The binder covers a mostly helical surface of a DUF2188 domain-containing protein from Thermomonosporaceae, where a tryptophan and its nonpolar neighbours lie among charged side chains. It is a 74-residue minibinder that meets this surface with two helices.

Target sequence: MALEITKTTMTATLNDKVIATGTRTPTGWHVTTWPTPLDRNAAITALSLAERIITHGEDDPCVIEWRRELAHG

Starting binder sequence: MKLSKAQKRRLKRRIRRAYFRILRKIKRAFQRAVALGKRGGQLTKKNLKSAFDFYQTRLKILFQDVKQGLKDAN

The two are predicted to dock like this:
């Protein structure tokens, strides 16, 4: 996975396809794969999860536990 | 706009503390993922290496962020 981060955007690319993006707003980072605003660290984790879900599925232990961490804040 | 030496030192300390908190969260999530895989009978050598590589990649990004944050505080 390639992850590009600027001050206002994040872009996750897998096999030359954009799989998720993040945009900075006053309320936090909006990531296309997550329903609520996230802080910077959580947004980076959400982008990493987007790749892991594609490559390993939603029942992967890393996906389960890190998704749980994002939900709790 | 210029920060004093003391202000720069306080800013860098805050940056380091924030990243240590994030590091603990990432480490805890990895430890929980390994435990979950173990309980589910999914913990093979291949799956453990994959999980560790995912964790290491996340740490690498964190360390690049802290390095840039400290550089910007100068």
């Amino acid at each position: 996975m390639a992850l590009e981060i600027t001050k206002t955007t994040m872009t996750a690319t897998l096999n030359d396809k954009v799989i998720a993006t993040g945009t900075r707003t006053p309320t936090g980072w909006h990531v296309t794969t997550w329903p609520t605003p996230l802080d910077r660290n959580a947004a980076i984790t959400a982008l990493s999860l987007a790749e892991r879900i594609i490559t390993h599925g939603e029942d992967d232990p890393c996906v389960i536990e890190w998704r749980r961490e994002l939900a709790h804040g | 706009m210029k920060l004093s030496k003391a202000q720069k030192r306080r800013l860098k300390r805050r940056i380091r503390r924030a990243y240590f908190r994030i590091l603990r969260k990432i480490k805890r999530a990895f430890q929980r993922a390994v435990a979950l895989g173990k309980r589910g009978g999914q913990l093979t050598k291949k799956n453990l290496k994959s999980a560790f590589d995912f964790y290491q990649t996340r740490l690498k990004i964190l360390f690049q962020d802290v390095k840039q944050g400290l550089k910007d505080a100068n």

All structures and binding effects described here are computed, not measured. Each candidate is built from and compared with the reference, the best design up to that point.

The first candidate swaps binder phenylalanine 30 to methionine and serine 50 to tyrosine. The phenylalanine grazes target Trp66, while the serine hydrogen-bonds to target Arg52 and His56. Predicted engagement fades sharply. No reliable pose emerges; tyrosine may be too bulky for the serine's site, but neither swap is tested alone.

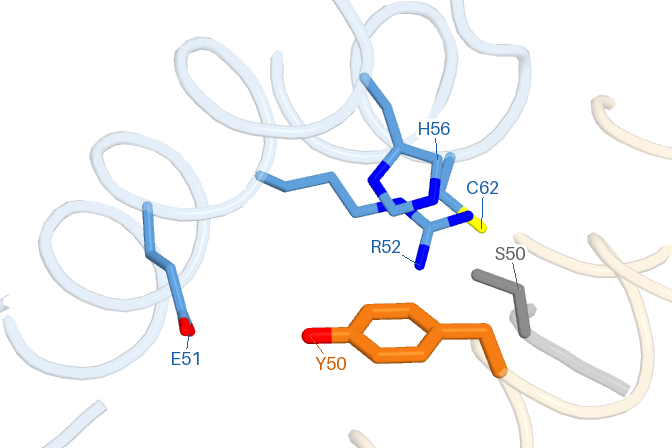
Serine 50 to tyrosine, overlaid on the earlier pose near target Glu51, Arg52, His56 and Cys62, with the old side chain gray, the new orange and target residues blue. The close-ups each come from a single predicted structure, whose polar contacts are dashed; the description keeps to bonds found in a majority of the models.

The next swap is glycine 40 to arginine, at a position in binder helix 1 with no stable target contact. Predicted recognition is greatly improved, and this becomes the reference. The arginine forms a salt bridge with target Asp59 and hydrogen-bonds to its backbone, probably anchoring the helix to that loop.

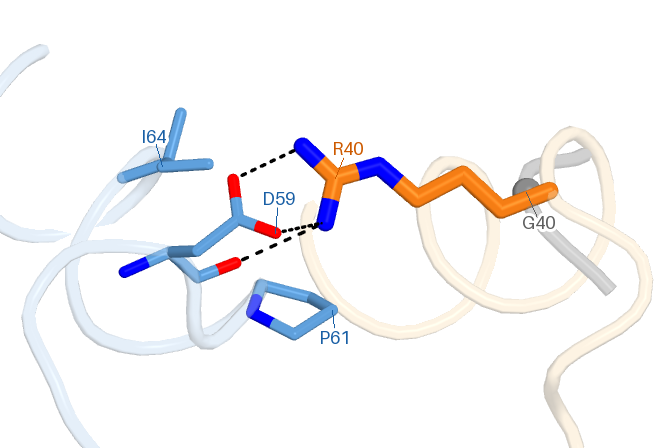
Glycine 40 to arginine, with target Asp59, Pro61 and Ile64.

Binder isoleucine 22 to valine and phenylalanine 30 to leucine alter residues that rest on target Asn41 and brush Trp66, respectively. The pair appears highly detrimental to predicted binding. Valine still meets Asn41, but leucine has no lasting contact and the salt bridge to target Asp59 disappears. The smaller side chains may support helix 1 less well.

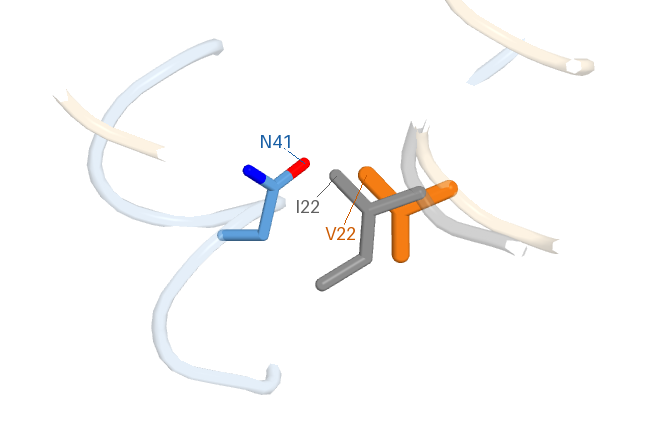
Isoleucine 22 to valine, with target Asn41.

Another candidate swaps binder alanines 29 and 33 to leucine and phenylalanine 54 to glutamine. On the target, the first alanine touches Trp66 and Glu69, the second Pro61, Cys62 and Glu65, and the phenylalanine Ser48, Arg52, Cys62 and Trp66. With these swaps, binding is expected to fall steeply. Each leucine keeps only some of its partners, while glutamine touches Trp66 and hydrogen-bonds to target Glu51, Arg52 and the Ser48 backbone. Lost aromatic packing and crowding could both contribute.

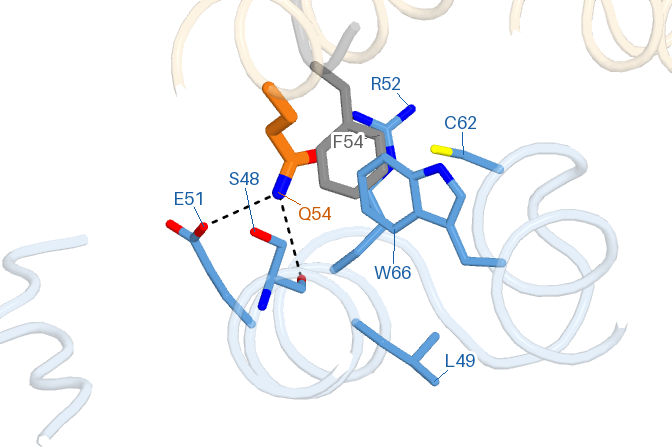
Phenylalanine 54 to glutamine, with target Ser48, Leu49, Glu51, Arg52, Cys62 and Trp66.

Binder lysine 25 to glutamate, alanine 29 to isoleucine and serine 50 to asparagine change two residues touching target Glu69 and one bonded to Arg52 and His56. Modeling suggests that the binder loses affinity. Asparagine keeps both partners and adds target Asp60, and isoleucine adds Glu65. The glutamate bonds to target Asn41 but lies near Glu69, where repulsion may outweigh the additions.

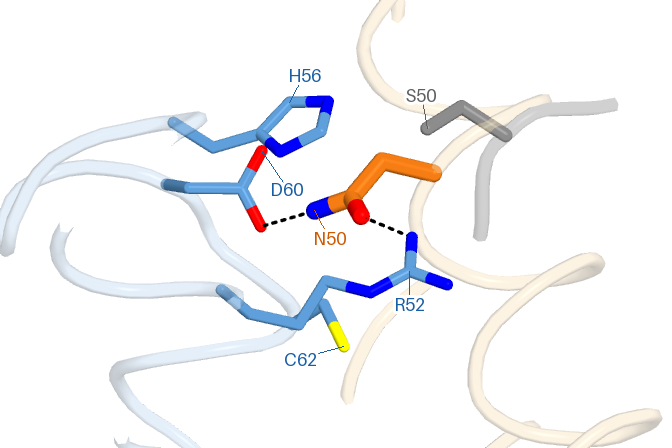
Serine 50 to asparagine, with target Arg52, His56, Asp60 and Cys62.

Arginine 28 to glutamate reverses a charge in binder helix 1 that pairs with target Glu69. Engagement is predicted to fade sharply. The glutamate finds no steady partner, and the salt bridge to target Asp59 also goes. An acid here is probably ill suited to the acidic surface opposite.

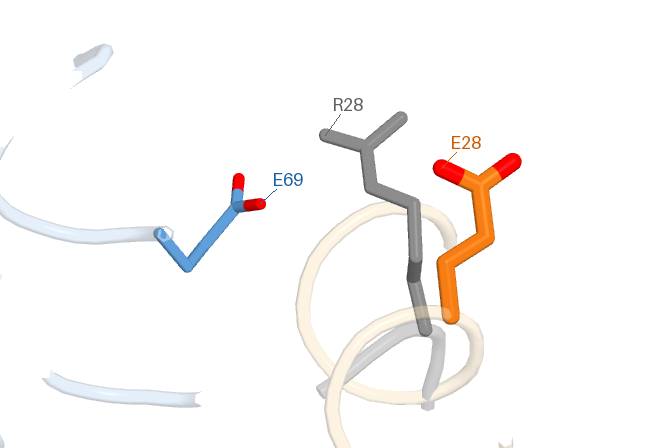
Arginine 28 to glutamate, with target Glu69.

In binder helix 2, aspartate 65 to arginine replaces the salt-bridge partner of target Arg40. Computed recognition is far poorer than in the reference. The two arginines now lie against each other, presumably turning attraction into repulsion.

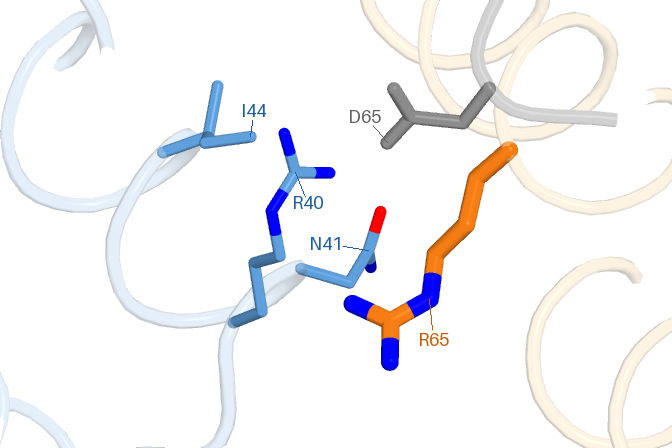
Aspartate 65 to arginine, with target Arg40, Asn41 and Ile44.

Binder alanine 33 to tryptophan enlarges the residue facing target Pro61, Cys62 and Glu65. The swap appears strongly detrimental to modeled binding. Tryptophan keeps those neighbours, but binder Lys25 and Arg28 lose target Glu69, and binder Ile26 loses Trp66. The large ring may wedge helix 1 away from the surface.

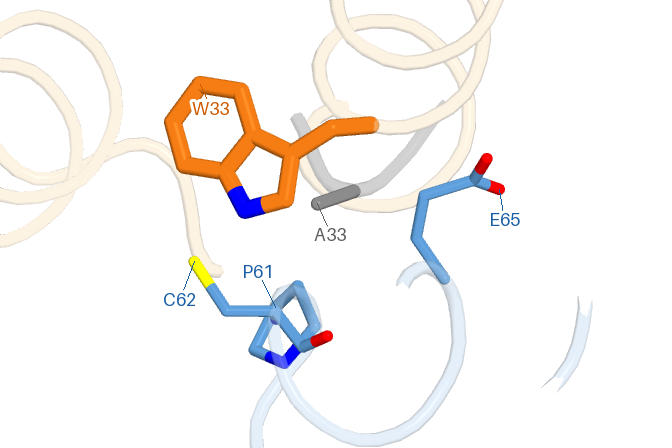
Alanine 33 to tryptophan, with target Pro61, Cys62 and Glu65.

Next come binder arginine 40 to lysine and arginine 58 to isoleucine. The former holds target Asp59; the latter hydrogen-bonds to target Asn41 and Thr45 and lies against Ile44 and Trp66. If both are applied, predicted binding stays about flat, so the reference stands. Lysine keeps only the backbone bond, isoleucine touches target Thr45 and Trp66, and binder Tyr55 gains contacts with Cys62 and Trp66. These may offset the lost polar interactions.

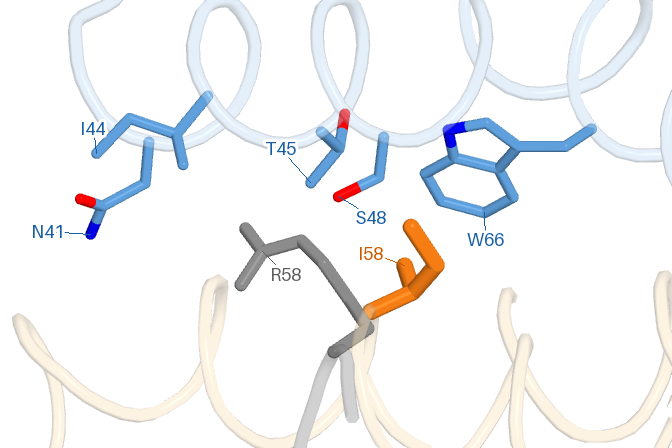
Arginine 58 to isoleucine, with target Asn41, Ile44, Thr45, Ser48 and Trp66.

Binder alanine 29 to leucine, beside target Trp66 and Glu69, is then paired with arginine 40 to glutamate, opposite target Asp59. Modeling suggests a loss of affinity. Leucine preserves the alanine's contacts, whereas glutamate makes no stable ones, pointing to the missing Asp59 anchor as the likely cause.

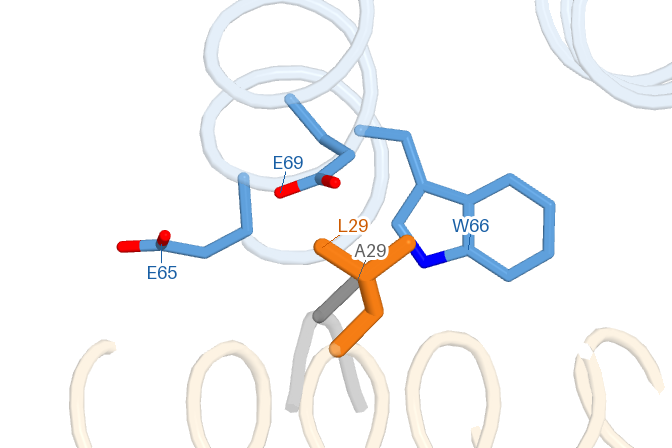
Alanine 29 to leucine in the double swap, with target Glu65, Trp66 and Glu69.

Binder alanine 29 to leucine is also made alone, at the same site against target Trp66 and Glu69. Predicted engagement remains about steady, and the swap is not kept. Leucine retains both partners, which further implicates the glutamate in the preceding candidate. Binder Arg28 loses its salt bridge to Glu69, but binder Lys25 forms one, perhaps compensating.

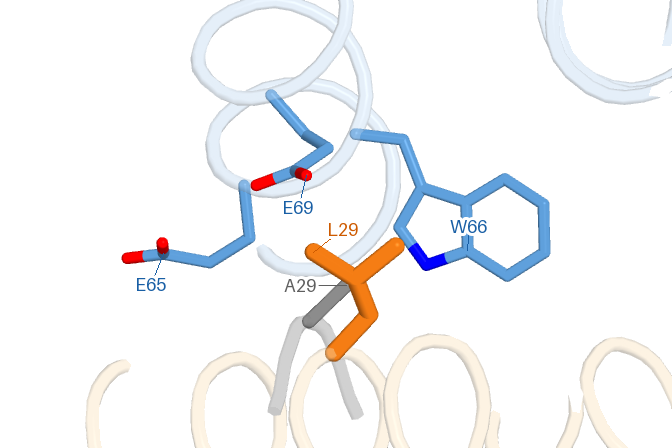
Alanine 29 to leucine alone, with target Glu65, Trp66 and Glu69.

A further candidate swaps binder arginine 28 to tyrosine, alanine 29 to asparagine and alanine 51 to leucine. The first two residues contact target Glu69, and the third skims Arg52 and Cys62. Predicted recognition is far poorer. Asparagine hydrogen-bonds to Glu69 and leucine meets Cys62, but tyrosine has no steady partner and binder Arg32 shifts its salt bridge from Glu69 to target Glu65. Leaving Glu69 without either arginine may be costly.

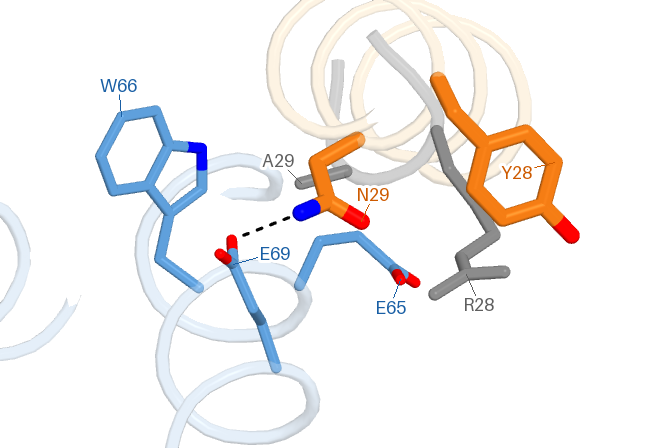
Alanine 29 to asparagine and arginine 28 to tyrosine, with target Glu65, Trp66 and Glu69.

Binder isoleucine 26 to glutamate and isoleucine 61 to leucine replace residues resting on target Trp66 and Ile44, respectively. Together they appear beneficial to predicted binding, and both enter the reference. Glutamate adds a hydrogen bond to Trp66, leucine moves to target Leu3, and binder Phe30 and Tyr55 settle against Trp66. Fuller enclosure of the tryptophan may explain the gain, although neither swap is isolated.

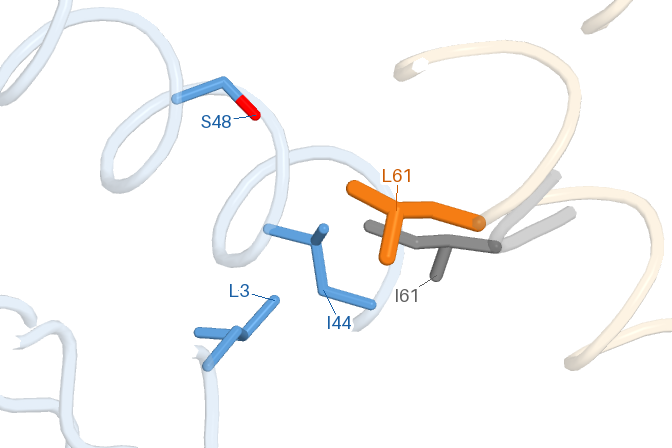
Isoleucine 61 to leucine, with target Leu3, Ile44 and Ser48.

Glycine 69 to glutamine adds a side chain where binder helix 2 has no persistent target contact. With this swap, binding is expected to stay roughly flat, and the reference is unchanged. Glutamine leans on target Arg40, a contact perhaps too peripheral to matter alone.

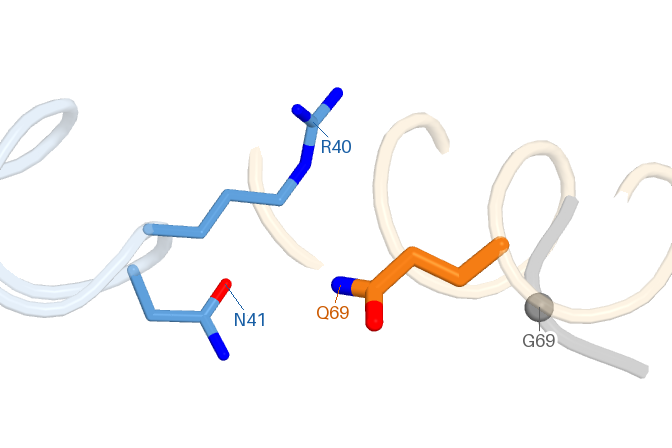
Glycine 69 to glutamine, with target Arg40 and Asn41.

Binder arginine 58 to isoleucine, leucine 61 to isoleucine and glycine 69 to glutamine are then combined. In the reference, the arginine contacts target Ile44, Thr45, Ser48 and Trp66, the leucine touches Leu3, and the glycine has no partner. Modeling suggests that the binder gains affinity, and all three swaps are carried forward. Binder Ile58 meets Ser48 and Trp66, Ile61 spans Leu3 and Ile44, and Gln69 reaches target Arg40. The benefit may come from combined packing along helix 2, since earlier candidates carrying Ile58 or Gln69 show little change.

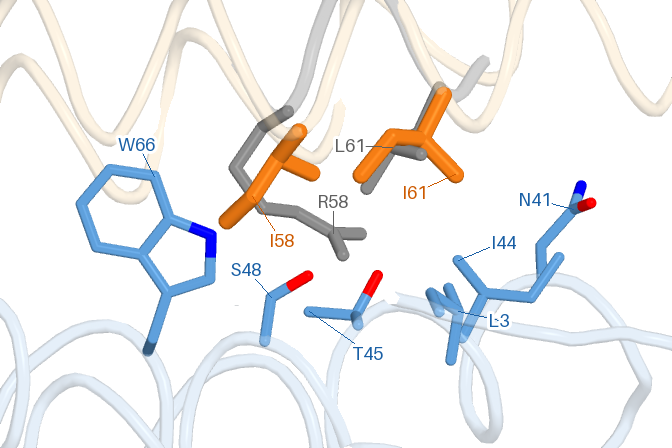
Arginine 58 and leucine 61 to isoleucine, with target Leu3, Asn41, Ile44, Thr45, Ser48 and Trp66.

Binder arginine 40 to lysine, now alone, alters the partner of target Asp59. Predicted engagement remains about steady, and arginine stays. Lysine keeps the backbone hydrogen bond without the salt bridge, suggesting that either long, basic side chain can serve.

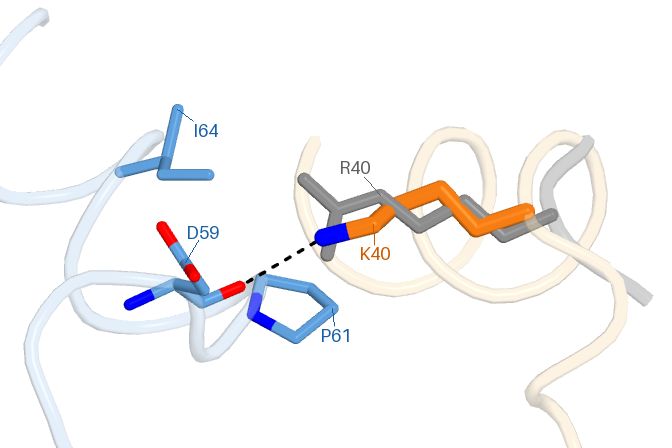
Arginine 40 to lysine, with target Asp59, Pro61 and Ile64.

Binder arginine 40 to lysine is also combined with tyrosine 55 to tryptophan, changing residues that contact target Asp59 and Trp66. Computed recognition about equals that of the reference, so neither is adopted. Lysine again bonds to the Asp59 backbone and the new tryptophan rests on Trp66, apparently filling the tyrosine's role.

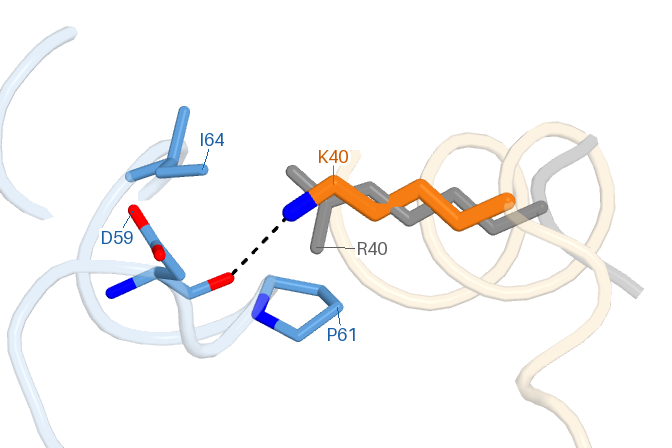
Arginine 40 to lysine in the double swap, with target Asp59, Pro61 and Ile64.

The best design overall differs from the start by Glu26, Arg40, Ile58 and Gln69. It ranks far above the start in predicted binding, with a confidently modeled interface.

Final binder sequence: MKLSKAQKRRLKRRIRRAYFRILRKEKRAFQRAVALGKRRGQLTKKNLKSAFDFYQTILKILFQDVKQQLKDAN

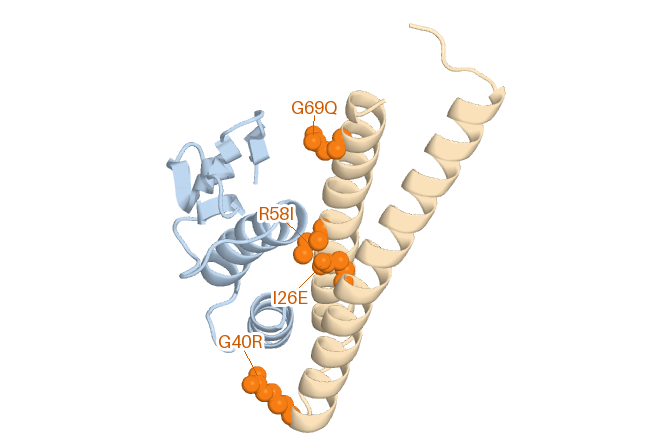
The final complex, with the target pale blue, the binder pale orange and side chains that differ from the start as orange spheres.

The predictions favor a binder that surrounds target Trp66 with aromatic residues at 30, 54 and 55 and a hydrogen-bond acceptor at 26, with isoleucines at 58 and 61 extending the packing toward target Ser48, Ile44 and Leu3. Binder Ile22 and a small polar residue at 50 also seem worth keeping, though all these preferences rest on combined swaps. Single swaps speak more directly: binder position 33 favors alanine over tryptophan, whereas 29 tolerates leucine.

Around this core, the predictions favor complementary charge: arginine or lysine at binder position 40 for target Asp59, arginine at 28 for target Glu69, and aspartate at 65 for target Arg40. They disfavor reversing those charges or forcing bulk against target Pro61 and Cys62.